The starting design is a 63-residue minibinder that sets two helices against a four-helix bundle protein from the Chryseobacterium group. All structures and binding outcomes here come from computational prediction, not from experiment.

Target: MDQMEIFFESPLYKKAEEIDDTLKSIAKLIPERKVFFVFMNALILKASGRITSNLIRAQESNRYDRKMHCAALVRSSCLEVSGLGEEFRKRGFSDSKYFSIVDRQIEEFRILFLDWVASFDNKQFITDRWGIFNPPGISINHKQNPDDIAHLLAEDDDNSNDEGLMDKLLGNDDD

Starting design: MDPEMRKARDKFVAGMMDLKDIINSVKDPKVKKKLKEINEKALTKFEEFQEKYFELKEKEEKQ

This is the structural model for those sequences.
Amino acid sequence: MDQMEIFFESPLYKKAEEIDDTLKSIAKLIPERKVFFVFMNALILKASGRITSNLIRAQESNRYDRKMHCAALVRSSCLEVSGLGEEFRKRGFSDSKYFSIVDRQIEEFRILFLDWVASFDNKQFITDRWGIFNPPGISINHKQNPDDIAHLLAEDDDNSNDEGLMDKLLGNDDD
Amino acid sequence: MDPEMRKARDKFVAGMMDLKDIINSVKDPKVKKKLKEINEKALTKFEEFQEKYFELKEKEEKQ
């Protein structure tokens, strides 16, 4: 079975889909004439979509630093979903009680996420000179032999099969 | 809801999301807070426009 097919069947990815499905169900309860709630819903659904898209991007990469960057974006998106759910409560959305379901799902996701991040291969990396996404014990000054990391450097070439190179140069490949 | 109004609202909401991204990039917290308040007022004003549109449309149909 393909590694991505195994990942799509994983409890982690299934939980991310569960969060998204619950948010879409809650969205059906939003009064369509309440423009501020429609705006908040657009924000929360966009954040939910970033959870799944960054899980996929991380899983498609062999680079520890890229996986960790995507993991950080997944975390940020989960926090945004939770924060927007709380904003719905503060602003008096009549069905905001259902965001407690989403909060529970995010906590379950977080537990699975910890195991997923721990599974990243800490030997497959390119030194992050910004010091955020290095494996444990690797400094920003860590030197790597280009021959030893050629397969990781080639990952950029493999991922630029259409407009990908232009997106990388312009820096608009994120959310 | 009127399909054309729904389309206009969706476009407006998408634009407001873009403005939220611009606001988030503002460094001065006092400026950021003021822009957030303006953004929220714009959403309120769009809702007022929408409700007035429905009110006037209803009157037009009764004539």

The binder's first helix covers target Val38, Phe39, Ala42, Leu43 and Lys46, while its second meets target Val35, Phe36, Phe39 and Arg91. Both also reach the target's charged loop, Glu32 to Lys34. Each design alters the parent sequence, meaning the best binder so far, and substitutions always refer to the binder.

## Design 1

Arg6→Leu/Met17→Thr/Glu51→Leu replaces the salt-bridge partners of target Glu32 and Arg33, and a methionine touching target Phe39, Ala42, Leu43 and Lys46. The design scores far below the parent, with no reliable placement. Lost charge pairing and shorter reach at position 17 may both contribute.

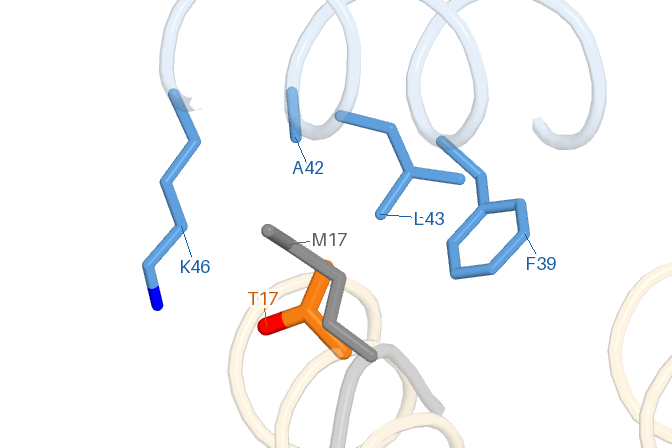
Met17→Thr beside target Phe39, Ala42, Leu43 and Lys46, with the old side chain gray, the new one orange and target residues blue. These views use one predicted model apiece and draw its polar contacts as dashes; the text counts only contacts that most of the models share.

## Design 2

Met17→Tyr changes only that methionine, and is predicted to diminish binding. Tyrosine keeps target Leu43 and Lys46 but loses Phe39 and Ala42, suggesting that a rigid ring cannot follow this surface as a flexible chain does.

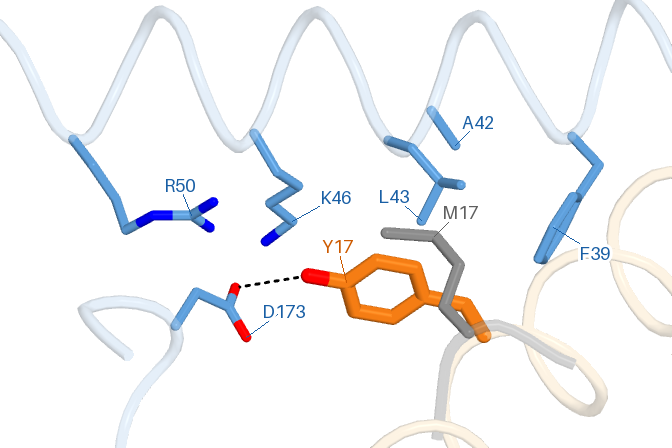
Met17→Tyr with target Phe39, Ala42, Leu43, Lys46, Arg50 and Asp173.

## Design 3

In Arg9→Tyr/Met16→Gln/Leu43→Gly, the arginine contacts target Val38 and hydrogen-bonds to the Glu32 backbone, the methionine touches Phe39, and the leucine touches Phe36 and Phe39. The design falls far below the parent and finds no dependable pose, plausibly because the target's phenylalanines lose nonpolar cover.

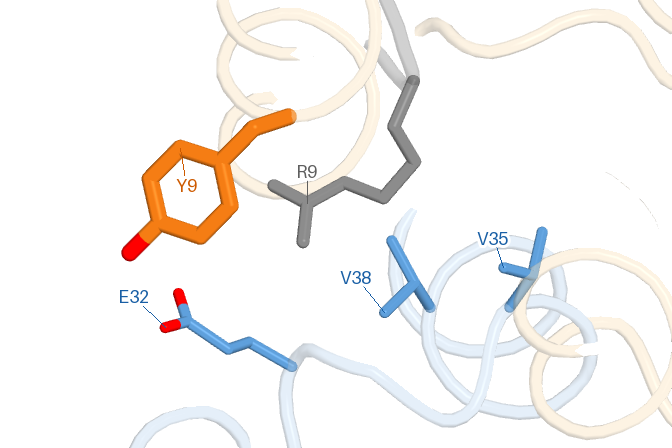
Arg9→Tyr, laid onto the parent's pose, near target Glu32, Val35 and Val38.

## Design 4

Arg6→Ser/Leu43→Tyr/Phe46→Met alters the residues facing target Glu32, the two phenylalanines and Val35, respectively. The combination is predicted to diminish binding greatly. Its pose is too uncertain to show which substitution is responsible.

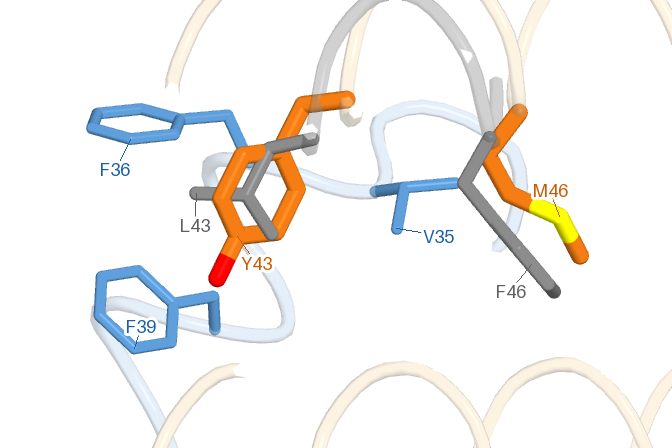
Leu43→Tyr and Phe46→Met with target Val35, Phe36 and Phe39.

## Design 5

Arg6→His/Glu40→Asn/Leu43→Phe replaces the salt-bridge partners of target Glu32 and Arg91, along with the leucine against Phe36 and Phe39. The design scores below the parent. The new phenylalanine adds target Val35, but both bridges disappear, as does that from binder Glu51 to target Arg33. These losses may outweigh the extra packing.

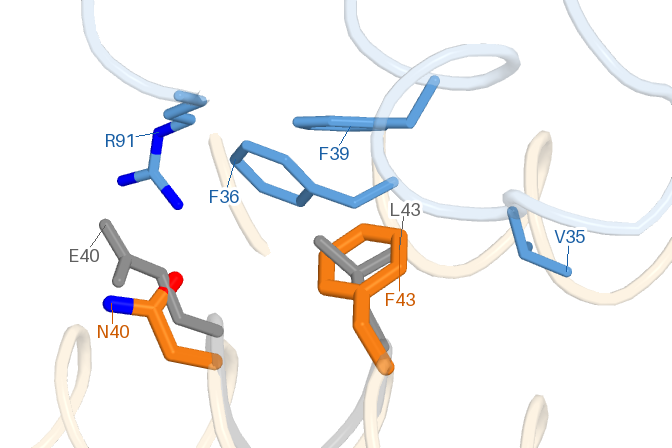
Leu43→Phe and Glu40→Asn with target Val35, Phe36, Phe39 and Arg91.

## Design 6

Lys30→Glu/Leu43→Ile/Phe54→Asp changes a lysine without steady target contact, the same leucine, and a ring resting on target Arg33. Predicted binding is essentially unchanged, and the parent stays. Isoleucine adds target Val35 to both phenylalanines. Binder Asp54 pairs with target Arg33 while binder Glu51 lets go, apparently trading one salt bridge for another.

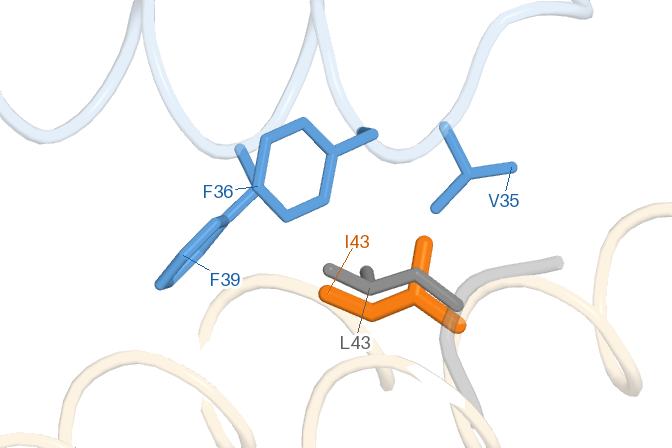
Leu43→Ile with target Val35, Phe36 and Phe39.

## Design 7

Leu43→Ile/Thr44→Leu/Glu55→Asp combines the same change opposite the target's phenylalanines with two at positions lacking steady contacts. It is predicted to boost binding and becomes the parent sequence. Binder Ile43 spans target Val35, Phe36 and Phe39, Leu44 grazes target Phe36, and Asp55 stays uninvolved. Fuller nonpolar coverage is a likely reason, though no single substitution can be credited.

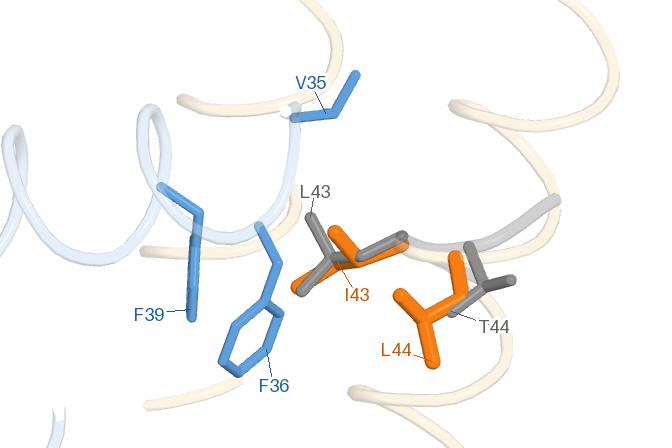
Leu43→Ile and Thr44→Leu with target Val35, Phe36 and Phe39.

## Design 8

Met1→Arg/Ile43→Thr/Phe54→His replaces the methionine lying against target Glu32 and Arg33, the newly adopted isoleucine, and the ring on Arg33. The design scores far below the parent and cannot be placed reliably. Threonine is branched like isoleucine but smaller and polar, one possible cause among three.

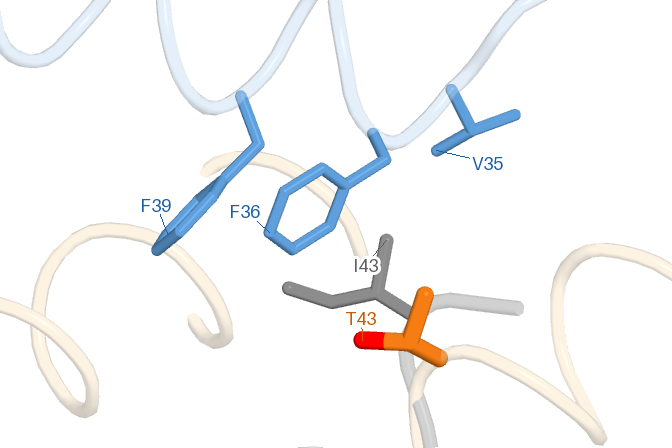
Ile43→Thr, laid onto the parent's pose, with target Val35, Phe36 and Phe39.

## Design 9

Met1→Asn changes just the terminal residue against target Glu32 and Arg33. It is predicted to diminish binding sharply. Asparagine only brushes Glu32, binder Arg9 shifts from target Val38 toward Glu32, and binder Glu51 loses its bridge to target Arg33. Methionine may steady this edge by lying along the nonpolar stems of the charged side chains.

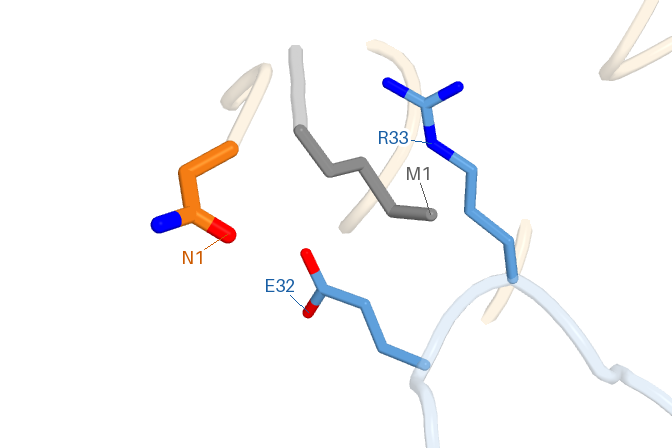
Met1→Asn with target Glu32 and Arg33.

## Design 10

Arg6→Leu/Met17→Ala/Glu51→Gln removes the charges paired with target Glu32 and Arg33 and trims the methionine reaching from Phe39 to Lys46. The result scores far below the parent, with an unresolved pose. Neutral residues cannot form salt bridges, and alanine is probably too short to cover that surface.

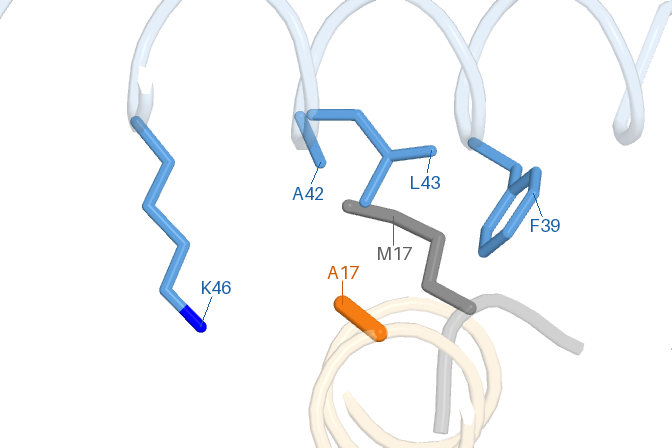
Met17→Ala with target Phe39, Ala42, Leu43 and Lys46.

## Design 11

Met1→Glu/Asn39→Phe/Ile43→Tyr changes the terminal methionine, an asparagine grazing target Phe39, and the isoleucine spanning Val35, Phe36 and Phe39. Predicted binding drops steeply. Tyrosine retains those partners and the new phenylalanine meets target Phe39, but binder Met16 loses that ring and Glu1 scarcely reaches target Glu32. The added bulk may displace existing packing.

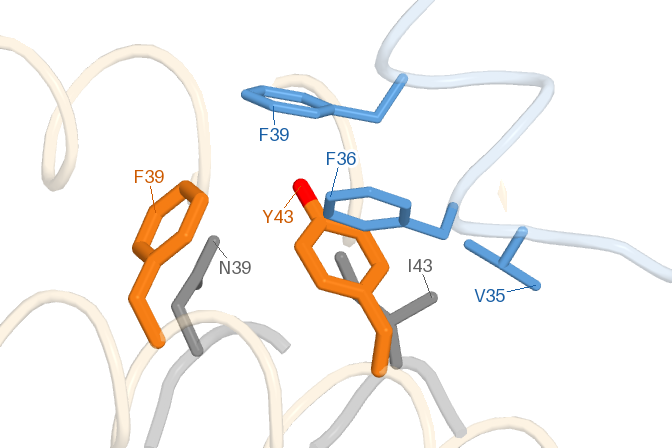
Ile43→Tyr and Asn39→Phe with target Val35, Phe36 and Phe39.

## Design 12

Met17→Arg/Val31→Leu/Phe54→Asp alters the methionine between target Phe39 and Lys46, a valine without steady target contact, and the ring on Arg33. The design scores far below the parent, and no trustworthy pose emerges. Since Asp54 was tolerated in design 6, suspicion falls partly on arginine, which would bring positive charge to a largely nonpolar surface beside target Lys46.

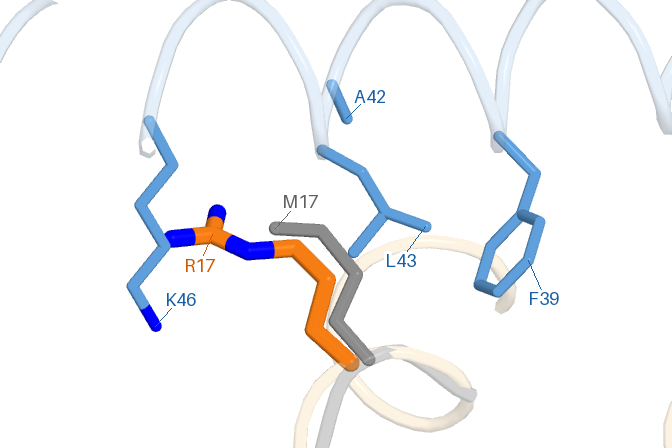
Met17→Arg, laid onto the parent's pose, with target Phe39, Ala42, Leu43 and Lys46.

## Design 13

Lys20→His/Phe54→Asp/Lys59→Ala replaces a lysine touching target Leu43, the ring on Arg33, and a lysine with no steady partner. The design scores about level with the parent and is not kept. Histidine reaches both target Phe39 and Leu43, while binder Asp54 again takes over the Arg33 bridge from Glu51. Gains and losses may cancel.

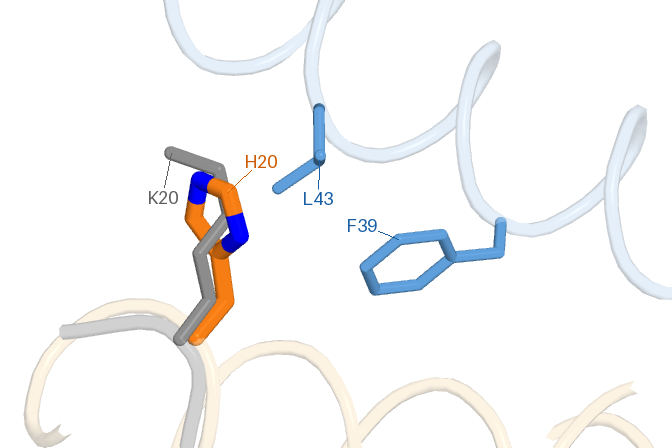
Lys20→His with target Phe39 and Leu43.

## Design 14

In Val13→Asp/Asn39→Ser/Glu47→Val, the valine touches target Phe39 and the asparagine grazes it, while the glutamate contacts Lys34 and Val35 and hydrogen-bonds to the Val35 backbone. The changes are predicted to diminish binding severely, leaving the pose uncertain. Aspartate probably suits the aromatic surface poorly, and valine's side chain cannot supply the hydrogen bond.

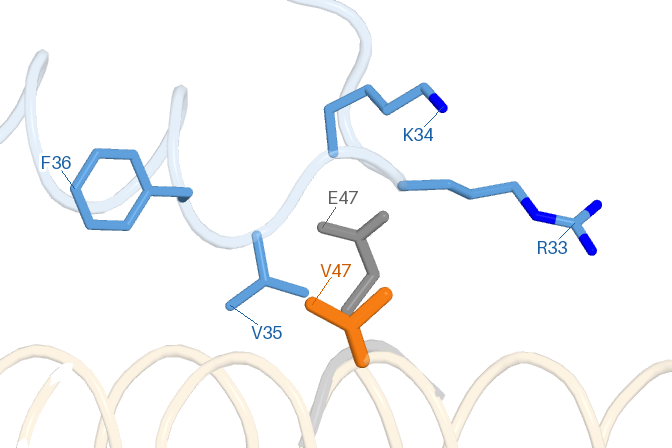
Glu47→Val, laid onto the parent's pose, with target Arg33, Lys34, Val35 and Phe36.

## Design 15

Ile43→Asn alone alters the residue spanning target Val35, Phe36 and Phe39. It scores far below the parent. Asparagine keeps both phenylalanines but loses Val35, and a new bridge from binder Glu47 to target Lys34 does not compensate. Burying a polar amide among these nonpolar groups is probably costly.

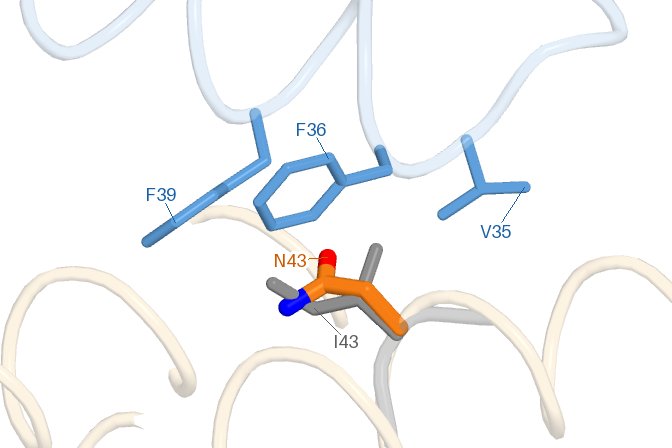
Ile43→Asn, with the parent laid onto the new pose, beside target Val35, Phe36 and Phe39.

## Design 16

Ile43→Tyr puts a large ring against the same three target residues. This too is predicted to diminish binding greatly, and gives no reliable pose. Tyrosine's bulk or hydroxyl group probably fits badly, which could also help explain designs 4 and 11.

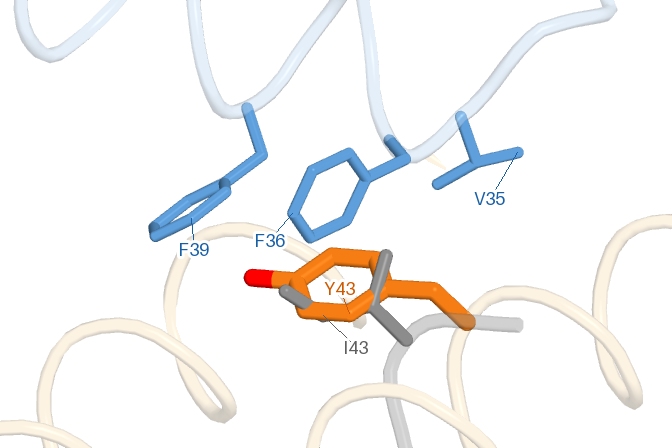
Ile43→Tyr with target Val35, Phe36 and Phe39.

## Design 17

Lys20→His changes only the lysine touching target Leu43. The design scores above the parent and replaces it. Histidine keeps Leu43 and adds target Phe39, and its mostly neutral ring likely suits them better than a charged chain. The accompanying substitutions in design 13 appear to have masked this benefit.

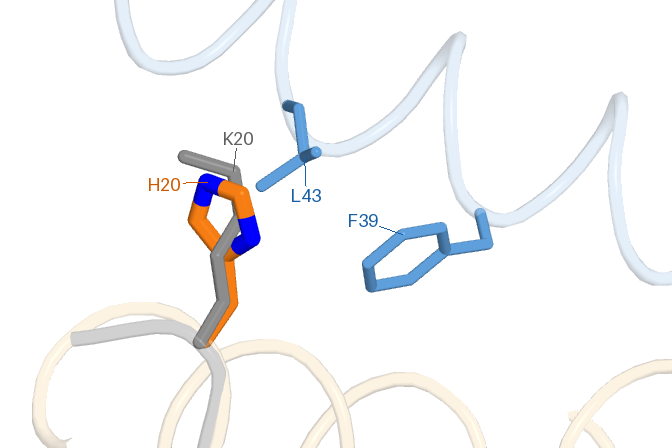
Lys20→His with target Phe39 and Leu43.

## Design 18

Asn39→Gln/Ala42→Ile/Phe54→Thr replaces the asparagine grazing target Phe39, an alanine without steady contact, and the ring on target Arg33. The combination is predicted to boost binding and is carried forward. Glutamine still only brushes Phe39, isoleucine gains no steady partner, and threonine makes slight contact with Arg33, so the contacts do not explain the gain.

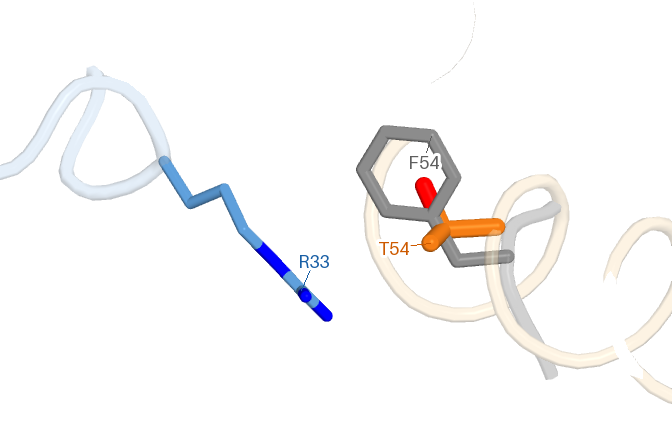
Phe54→Thr with target Arg33.

## The resulting design and the target's preferences

Design 18 is the best overall, scoring far above the starting design with a confidently predicted interface. It carries Lys20→His/Asn39→Gln/Ala42→Ile/Leu43→Ile/Thr44→Leu/Phe54→Thr/Glu55→Asp.

Final design: MDPEMRKARDKFVAGMMDLHDIINSVKDPKVKKKLKEIQEKIILKFEEFQEKYTDLKEKEEKQ

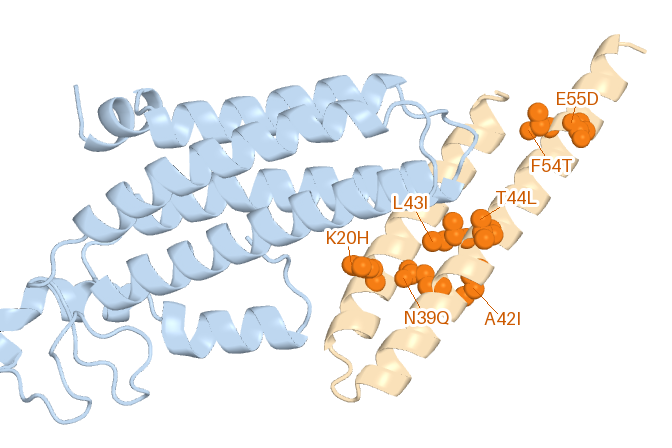
The final complex, with the target pale blue, the binder pale orange and side chains that differ from the start as orange spheres.

The predictions favor close nonpolar coverage of target Val35, Phe36, Phe39 and Leu43. On the binder, this means a medium-sized aliphatic residue such as isoleucine at 43, flexible methionine at 17 and histidine at 20, supported by Phe12, Met16 and Phe46. Methionine at 1 is also worth keeping against the target's loop.

Around this core, the best model pairs binder Arg6, Asp21, Glu40 and Glu51 with target Glu32, Lys46, Arg91 and Arg33, respectively, while binder Arg9, Glu47 and Gln50 hydrogen-bond to the target backbone. None of these was changed alone, so their individual worth is uncertain. Binder position 54 does not need an aromatic ring.

The predictions most clearly disfavor asparagine at binder positions 1 and 43 and tyrosine at 17 and 43. With less certainty, they also argue against short or charged residues at 17 and against giving up several salt bridges together.